The target is the antitermination protein NusG from Flavobacteriaceae, or possibly one domain of it.

Target sequence: MNWYVVYTKPKWEKKVAEQLIQKGIECYCPLVTQVRQWSDRKKKVEVPLFNSYVFVRLAENDRNLVFQSSGVVRYLFWLGKPAIVRDEEINTIKKWLAVPDKYEISVASLQVGDKVVLESGPFKSQEAVVQEVNRNNCILVLESMGCVLKMKKI

Starting nanobody, numbered sequentially along the chain: QGQLVESGGGLVQPGGSLRLSCADAGDGFSKYATAWYRQAPGKERELVARIGVDGSTSYADFVKGRFTISRDNAKSTLYLQMNSLKPEDTAMYYCARGELLRGGDYKLYWGQGTRVTVSA

In silico complex, binder last:
């Protein structure tokens, strides 16, 4: 069983995830709370952390099952390979999002310098998941997706 | 969450039949999609059949019409009728229930499994 990345129609992330679990497919659509200013008040809304992505946990032979759900476009590929996300990476995203009011979390493209920091950081391994940049900032490298998650304490 | 308990596995000859059952001790059985998975020794767990909240069903390609998933919401029980069994159907069979957790986490919960052995 691996975590694959499904690319969805824009703004279909939650709908796809709901259809998949209602068909017995484990999935994850990470959500972040955004505070938006409305006239004389602030409003909290939950939006997908990754636009158009839903993570799905499937055996390789079962990957075609996602196409029974509407709003699924394709699987994500990075550098010619199917994106496969490690369990530890998924679990770290869940842990980071479990305390949403304390941290600002954003997605950025993977840069060459990020790989150097990863290889020299305190979490050096084949699953180098998290690097502490300073006391208020952490980076999770998602190499198989070509991106990083940045966490900043608010 | 409920506890899922599978039963009905056993030893059967090729071409034989078995009916697997999965009792869900939790509340709200009818609110969840449920599925059967299987795992042969040294292989990954793979989907066999699923039944959605709306009662829609789908099957893995290897089933080829031999298995039928069903459920009885009054008894909170999921079934898998397996006909025309082959040696390659030998595996541990698990039932699974899908739940939506907060934060976009759509998790599967598993039973302990029931063993099916198909051999002469």
């Amino acid at each position: 069983m691996n975590w694959y990345v499904v690319y969805t129609k824009p703004k279909w992330e939650k709908k796809v995830a709901e259809q998949l679990i209602q068909k017995g497919i484990e999935c994850y659509c990470p959500l972040v709370t955004q505070v938006r200013q409305w006239s004389d008040r602030k409003k909290k809304v939950e939006v997908p952390l990754f636009n158009s992505y839903v993570f799905v946990r499937l055996a390789e032979n079962d990957r075609n099952l996602v196409f029974q759900s509407s709003g699924v476009v394709r699987y994500l590929f990075w550098l010619g390979k199917p994106a496969i996300v490690r369990d530890e990476e998924i679990n770290t995203i869940k842990k980071w999002l479990a305390v949403p009011d304390k941290y600002e979390i954003s997605v950025a493209s993977l840069q060459v310098g990020d790989k150097v920091v990863l290889e020299s950081g305190p979490f050096k391994s084949q699953e180098a998941v998290v690097q502490e940049v300073n006391r208020n900032n952490c980076i999770l490298v998602l190499e198989s997706m070509g991106c990083v998650l940045k966490m900043k304490k608010i | 969450q409920g506890q899922l308990v599978e039963s009905g596995g056993g030893l059967v000859q090729p071409g034989g039949s078995l009916r697997l059952s999965c009792a869900d001790a939790g509340d709200g059985f009818s609110k969840y999609a449920t599925a059967w998975y299987r795992q042969a020794p040294g292989k990954e767990r793979e989907l066999v059949a699923r039944i959605g909240v709306d009662g829609s069903t789908s099957y893995a390609d290897f089933v080829k019409g031999r298995f039928t998933i069903s459920r009885d919401n009054a008894k909170s029980t999921l079934y898998l009728q397996m006909n025309s069994l082959k040696p390659e159907d030998t595996a541990m069979y698990y039932c699974a229930r899908g739940e939506l957790l907060r934060g976009g986490d759509y998790k599967l919960y598993w039973g302990q499994g029931t063993r099916v052995t198909v051999s002469a």

All structures and mutation effects described here come from computation, and none has been measured in an experiment.

Does pairing p.Ile51Glu with p.Ser56Thr, both in CDR2, reduce how well the binder holds onto the target?

Yes, the predicted hold is far weaker than that of the starting design, which remains the baseline. Neither original residue makes steady contact with the target, and the mutant cannot be placed on it reliably. Position 51 usually points into a nanobody's core, so a charge there may disturb the fold, but the pair leaves the cause open.

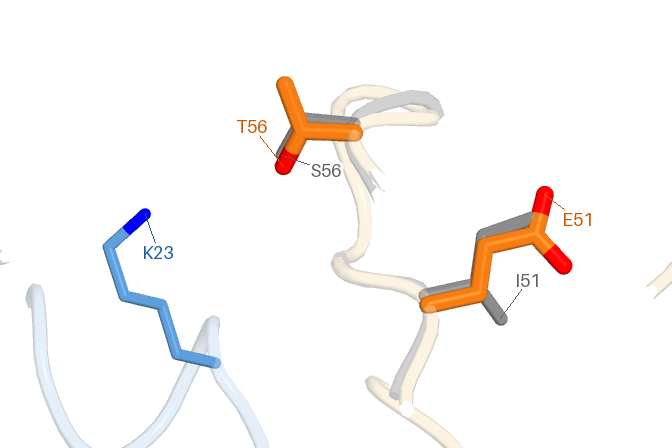
Binder mutations p.Ile51Glu and p.Ser56Thr are shown with target Lys23, with old side chains in gray, new ones in orange and the target in blue. In every panel, a dashed line is a polar contact in that particular model; the description keeps to bonds found in a majority of the models.

Does the CDR3 mutant p.Gly103Asn gain or lose affinity compared with the baseline?

Neither; predicted affinity is about the same, and the mutation is set aside. Like the glycine, the asparagine only grazes the target loop from Tyr28 to Leu31. Binder Tyr106 shifts its packing from target Ala17, Glu18 and Cys27 to Ile25 and Glu26, and binder Leu100 meets target Ile21, with no apparent net benefit.

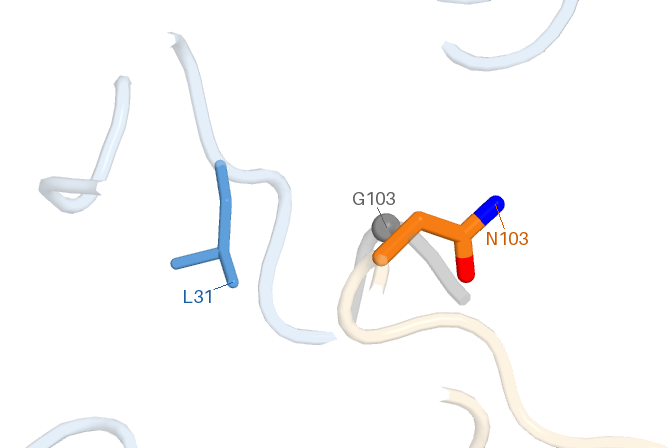
Binder mutation p.Gly103Asn is shown beside target Leu31.

Will p.Gly98Ala and p.Gly104Asn, together in CDR3, let the binder engage the target more strongly?

No, modelled engagement is far weaker, with no dependable binding arrangement, and both are dropped. In the baseline, binder Gly98 brushes target Ile21, while binder Gly104 shares a backbone hydrogen bond with target Cys29. A side chain at 104 might crowd that close pairing, though this mutant cannot separate the two mutations.

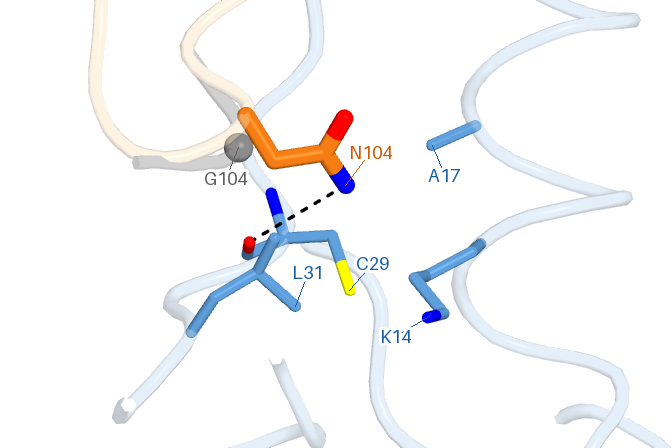
Binder mutation p.Gly104Asn is shown with target Lys14, Ala17, Cys29 and Leu31.

Will the target be bound less tightly after p.Tyr106Glu in CDR3?

Yes, far less tightly in the prediction, so the baseline stands. Binder Tyr106 rests against target Ala17, Glu18, Ile21 and Cys27, and its backbone hydrogen-bonds to that of Cys27. The mutant has no trustworthy placement. Glutamate probably suits this partly nonpolar patch poorly, especially with the like charge of target Glu18 nearby.

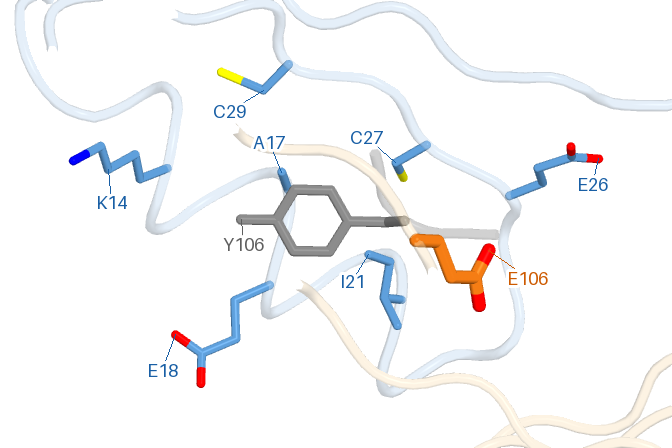
Binder mutation p.Tyr106Glu is shown among target residues including Ala17, Glu18, Ile21 and Cys27.

Is the binder's hold reduced by p.Gly52Arg in CDR2 combined with p.Tyr106Phe in CDR3?

Yes, the computed hold is greatly reduced, and neither mutation is kept. No reliable complex emerges. Phenylalanine retains the ring that lies against the target helix around Ile21 but lacks the hydroxyl, while arginine adds bulk and charge where binder Gly52 skims target Gln22. The arginine is the larger chemical change, but either could be responsible.

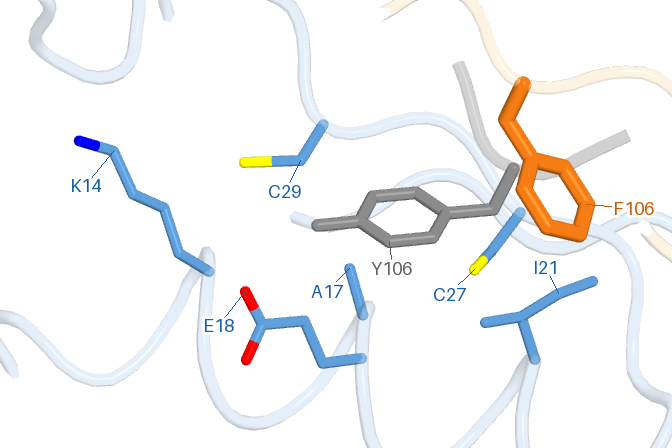
Binder mutation p.Tyr106Phe is laid onto the earlier design's pose, with target residues including Ala17, Glu18, Ile21 and Cys27.

Is affinity gained or lost with p.Lys107Ile in CDR3?

A great deal is predicted to be lost, so the lysine stays. Binder Lys107 has only glancing contact with target Ile21 and Glu26, yet the mutant cannot be positioned with confidence. Attraction to the glutamate may matter, but such light contacts do not explain so large a loss.

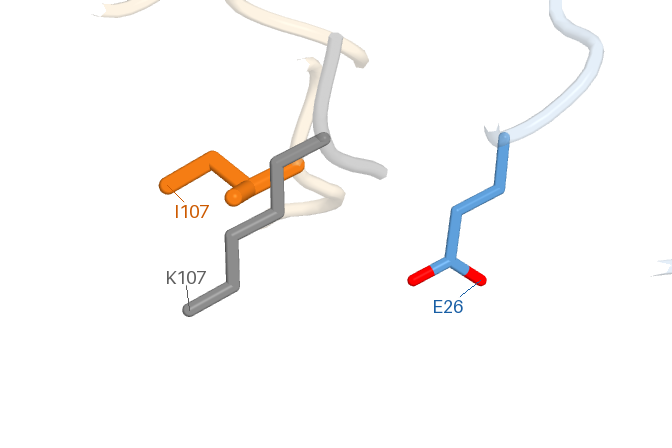
Binder mutation p.Lys107Ile is shown beside target Glu26.

Will p.Gly98Leu in CDR3 let the binder engage the target more strongly?

Yes, far more strongly in the model, and this mutant becomes the baseline. Where glycine hardly reaches target Ile21, leucine nestles against Ile21, Gly24 and Ile25, plausibly filling a nonpolar gap.

Nearby, binder Tyr37 gains a hydrogen bond to target Glu26, and binder Arg50 and Leu100 settle against target Ile25 and Glu18, respectively. Binder Tyr106 gives up its packing with target Ala17 and Glu18 and its backbone bond to Cys27.

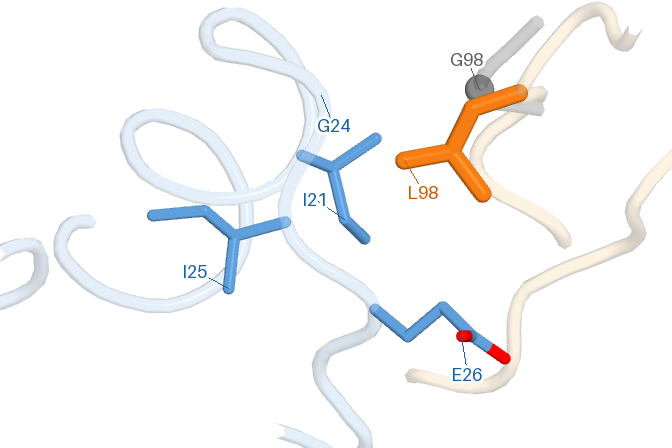
Binder mutation p.Gly98Leu is shown with target Ile21, Gly24, Ile25 and Glu26.

Will the target be bound less tightly after p.Leu108Thr in CDR3?

No, binding is expected to be about equally tight, and the baseline is unchanged. The leucine leans on target Glu26, which the shorter threonine scarcely reaches, and binder Tyr37 loses its hydrogen bond to that glutamate. Possibly in compensation, binder Arg50 forms a salt bridge with target Asp62, and binder Asp61 hydrogen-bonds to target Asn61.

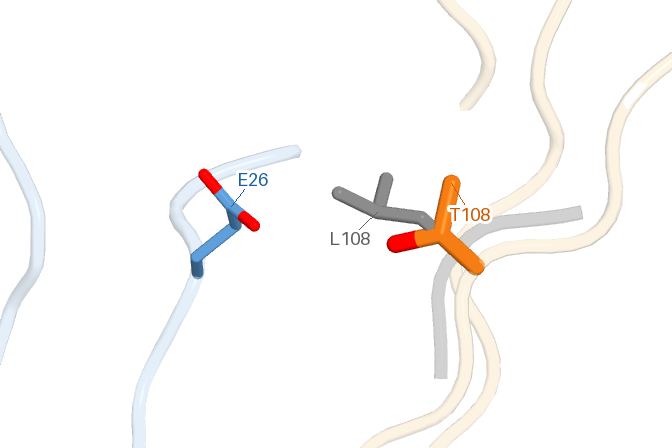
Binder mutation p.Leu108Thr is shown next to target Glu26.

Does p.Gly103Phe in CDR3 loosen the binder's hold?

Yes, the predicted hold is weaker, and the mutation is dropped. In the current baseline, binder Gly103 makes a backbone hydrogen bond with target Leu31. Phenylalanine packs against Leu31 instead, and binder Leu98 loses its packing with target Ile21. Making room for the ring may push the loop out of a more favorable position.

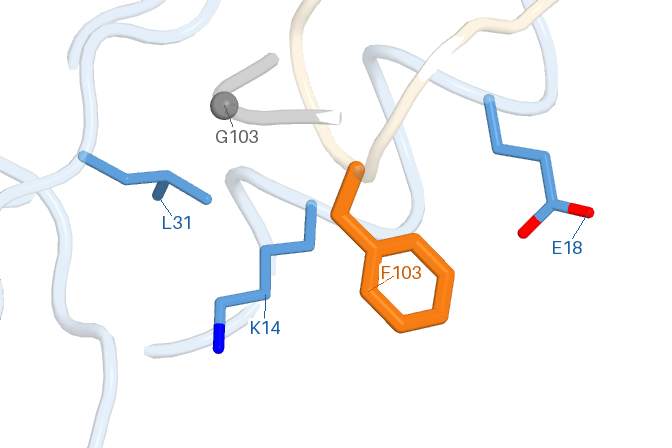
Binder mutation p.Gly103Phe is shown with target Lys14, Glu18 and Leu31, the old binder laid onto the new pose.

Does the CDR3 mutant p.Leu108Phe gain or lose affinity?

It gains predicted affinity and becomes the baseline. Both side chains lie against target Glu26, but the broad ring may cover the glutamate's carbon chain better. The Arg50 salt bridge to target Asp62 and the Asp61 hydrogen bond to target Asn61 appear, while binder Tyr37 loses its bond to target Glu26 and binder Arg50 leaves target Ile25. Threonine at 108 brings the same new links without a gain, so they are unlikely to be the whole explanation.

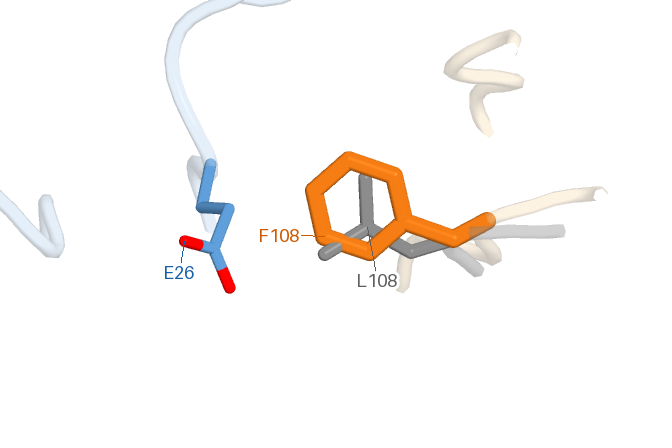
Binder mutation p.Leu108Phe is shown with target Glu26.

Will p.Gly103Asn and p.Tyr106Thr, together in CDR3, let the binder engage more strongly?

Yes, computed engagement is stronger, and both join the baseline. Threonine gives up the tyrosine's packing with target Trp3 and Cys27 and its hydrogen bond to Glu26, but stays against Ile21 and Glu26. It also hydrogen-bonds to the target's Cys27 backbone through both its own backbone and its hydroxyl.

Binder Asn103 loses the glycine's backbone bond to target Leu31. Binder Leu100 reaches target Ala17, while binder Ser58 and Leu98 ease off target Leu65 and Ile25, respectively. The neutral result for p.Gly103Asn alone hints that threonine supplies the benefit, but that comparison uses an earlier baseline.

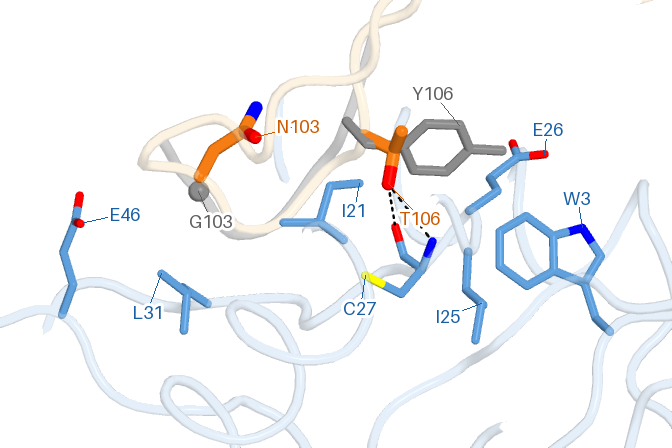
Binder mutations p.Gly103Asn and p.Tyr106Thr are shown with target residues including Trp3, Ile21, Glu26, Cys27 and Leu31.

Will the target be bound less tightly after p.Arg50Val and p.Asp54Glu in CDR2?

Yes, less tightly in the model, so neither is kept. Valine sits against target Lys23 and Gly24 but cannot replace the arginine's salt bridge to Asp62 or its hydrogen bond to the Gly24 backbone, although binder Tyr37 picks up the latter. Binder Glu54 loses the aspartate's salt bridge to target Lys23. Losing these charge pairs is a likely cause, with each mutation's share unknown.

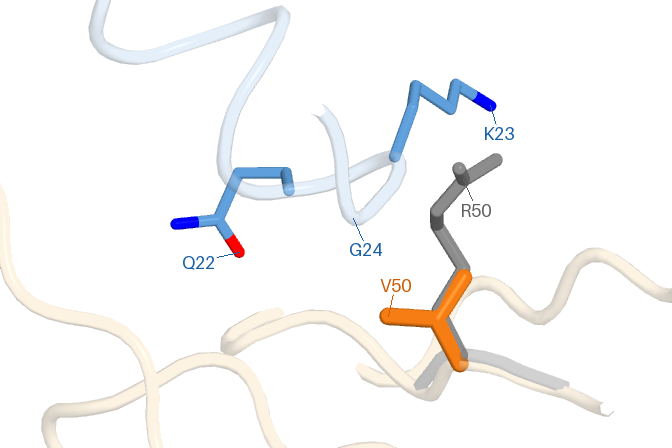
Binder mutation p.Arg50Val is shown with target Gln22, Lys23 and Gly24, the old binder laid onto the new pose.

Does p.Ser56Asp in CDR2 reduce how well the binder holds on?

No, the predicted hold is essentially unaffected, and the baseline stands. The serine brushes target Lys23, and the aspartate only skims Lys23 and Gln68. No salt bridge forms, which suggests that merely placing opposite charges near each other achieves little here.

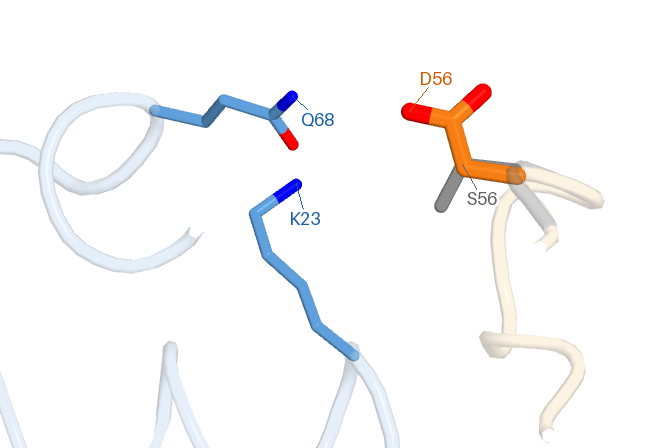
Binder mutation p.Ser56Asp is shown with target Lys23 and Gln68.

Is affinity gained or lost when p.Ala33Tyr in CDR1 accompanies p.Tyr59Ser in CDR2?

Computed affinity falls sharply, and both are discarded. Binder Ala33 fits against target Gln22, whereas tyrosine there lies on Lys23 and Gly24 and hydrogen-bonds to the Gly24 backbone. Serine at binder position 59 loses a faint contact with target Asp62. These contacts do not account for the size of the fall; crowding at 33 or lost structural support at 59 might.

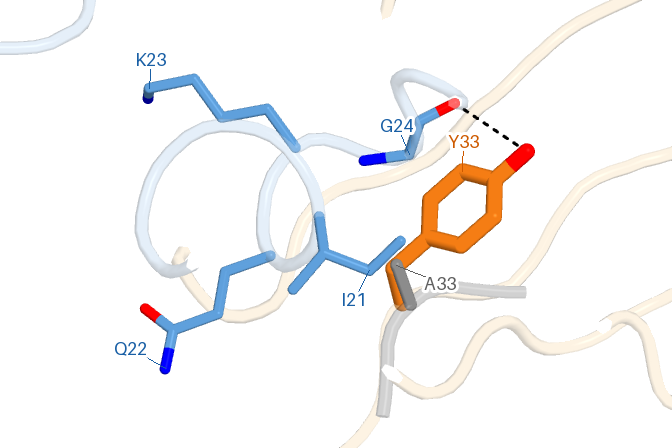
Binder mutation p.Ala33Tyr is shown with target Ile21, Gln22, Lys23 and Gly24.

Will p.Ser58Asn in CDR2 let the binder engage the target more strongly?

No, about as strongly in the prediction, so the serine stays. It only just reaches target Leu65, while asparagine packs against Leu65 and hydrogen-bonds to target Asp62. The cost of stripping water from these polar groups may cancel the benefit of the new contacts.

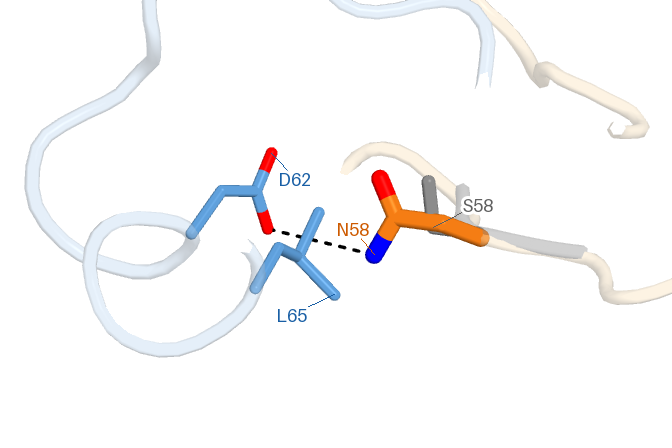
Binder mutation p.Ser58Asn is shown with target Asp62 and Leu65.

Will the target be bound less tightly after p.Ser56Gln in CDR2?

No, modelled binding is about equally tight, and the mutation is not adopted. Glutamine keeps the serine's light touch on target Lys23 and also grazes Gln68. Binder Asp54 loses its salt bridge to target Lys23 at no evident cost, so that bridge may contribute little.

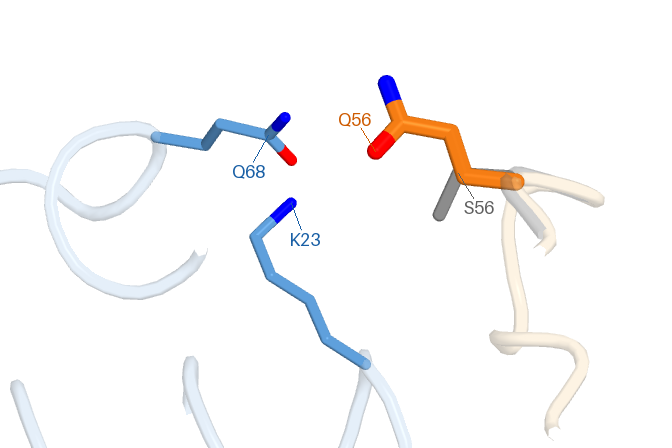
Binder mutation p.Ser56Gln is shown beside target Lys23 and Gln68.

Which design comes out best overall?

The design carrying p.Gly98Leu, p.Gly103Asn, p.Tyr106Thr and p.Leu108Phe is predicted to bind far better than the start, and its interface is modelled with confidence.

Its sequence: QGQLVESGGGLVQPGGSLRLSCADAGDGFSKYATAWYRQAPGKERELVARIGVDGSTSYADFVKGRFTISRDNAKSTLYLQMNSLKPEDTAMYYCARLELLRNGDTKFYWGQGTRVTVSA

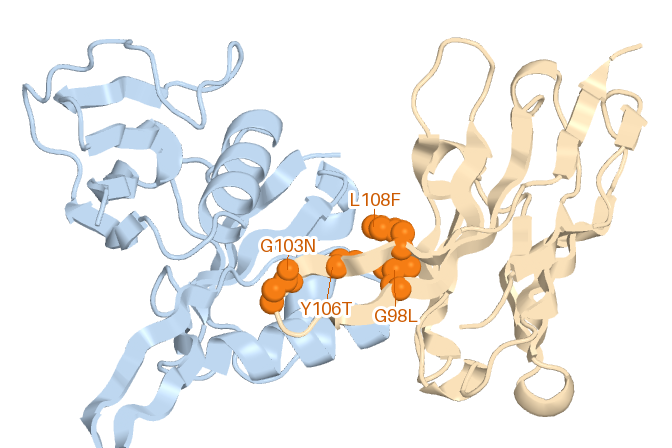
The whole final complex shows the target in pale blue and the binder in pale orange, with side chains that differ from the start as orange spheres.

What does this target want from a binder?

The predictions favor nonpolar cover from CDR3 over the target patch around Ile21 and Gly24. Leucine at binder position 98 gives the clearest gain, with Leu100 lying along the target helix and an aromatic ring at 108 against target Glu26. They also favor close pairing with the target's loop backbone, through binder Gly104 at Cys29 and the small, hydroxyl-bearing Thr106 at Cys27.

Around this center, the favored design pairs binder Arg50, Asp54, Arg102 and Asp105 with the opposite charges of target Asp62, Lys23, Glu46 and Lys94, respectively, though none of these binder residues is mutated alone. Binder Ala33 and Val53 offer compact side chains to target Gln22, and single polar swaps at binder positions 56 and 58 make little predicted difference.

Within the binder, the predictions argue against glutamate at 106, isoleucine at 107 and a bulky ring at 103. On the weaker evidence of paired mutations, they also favor keeping Ile51, Arg50 and Tyr59, and leaving positions 33, 52 and 104 small.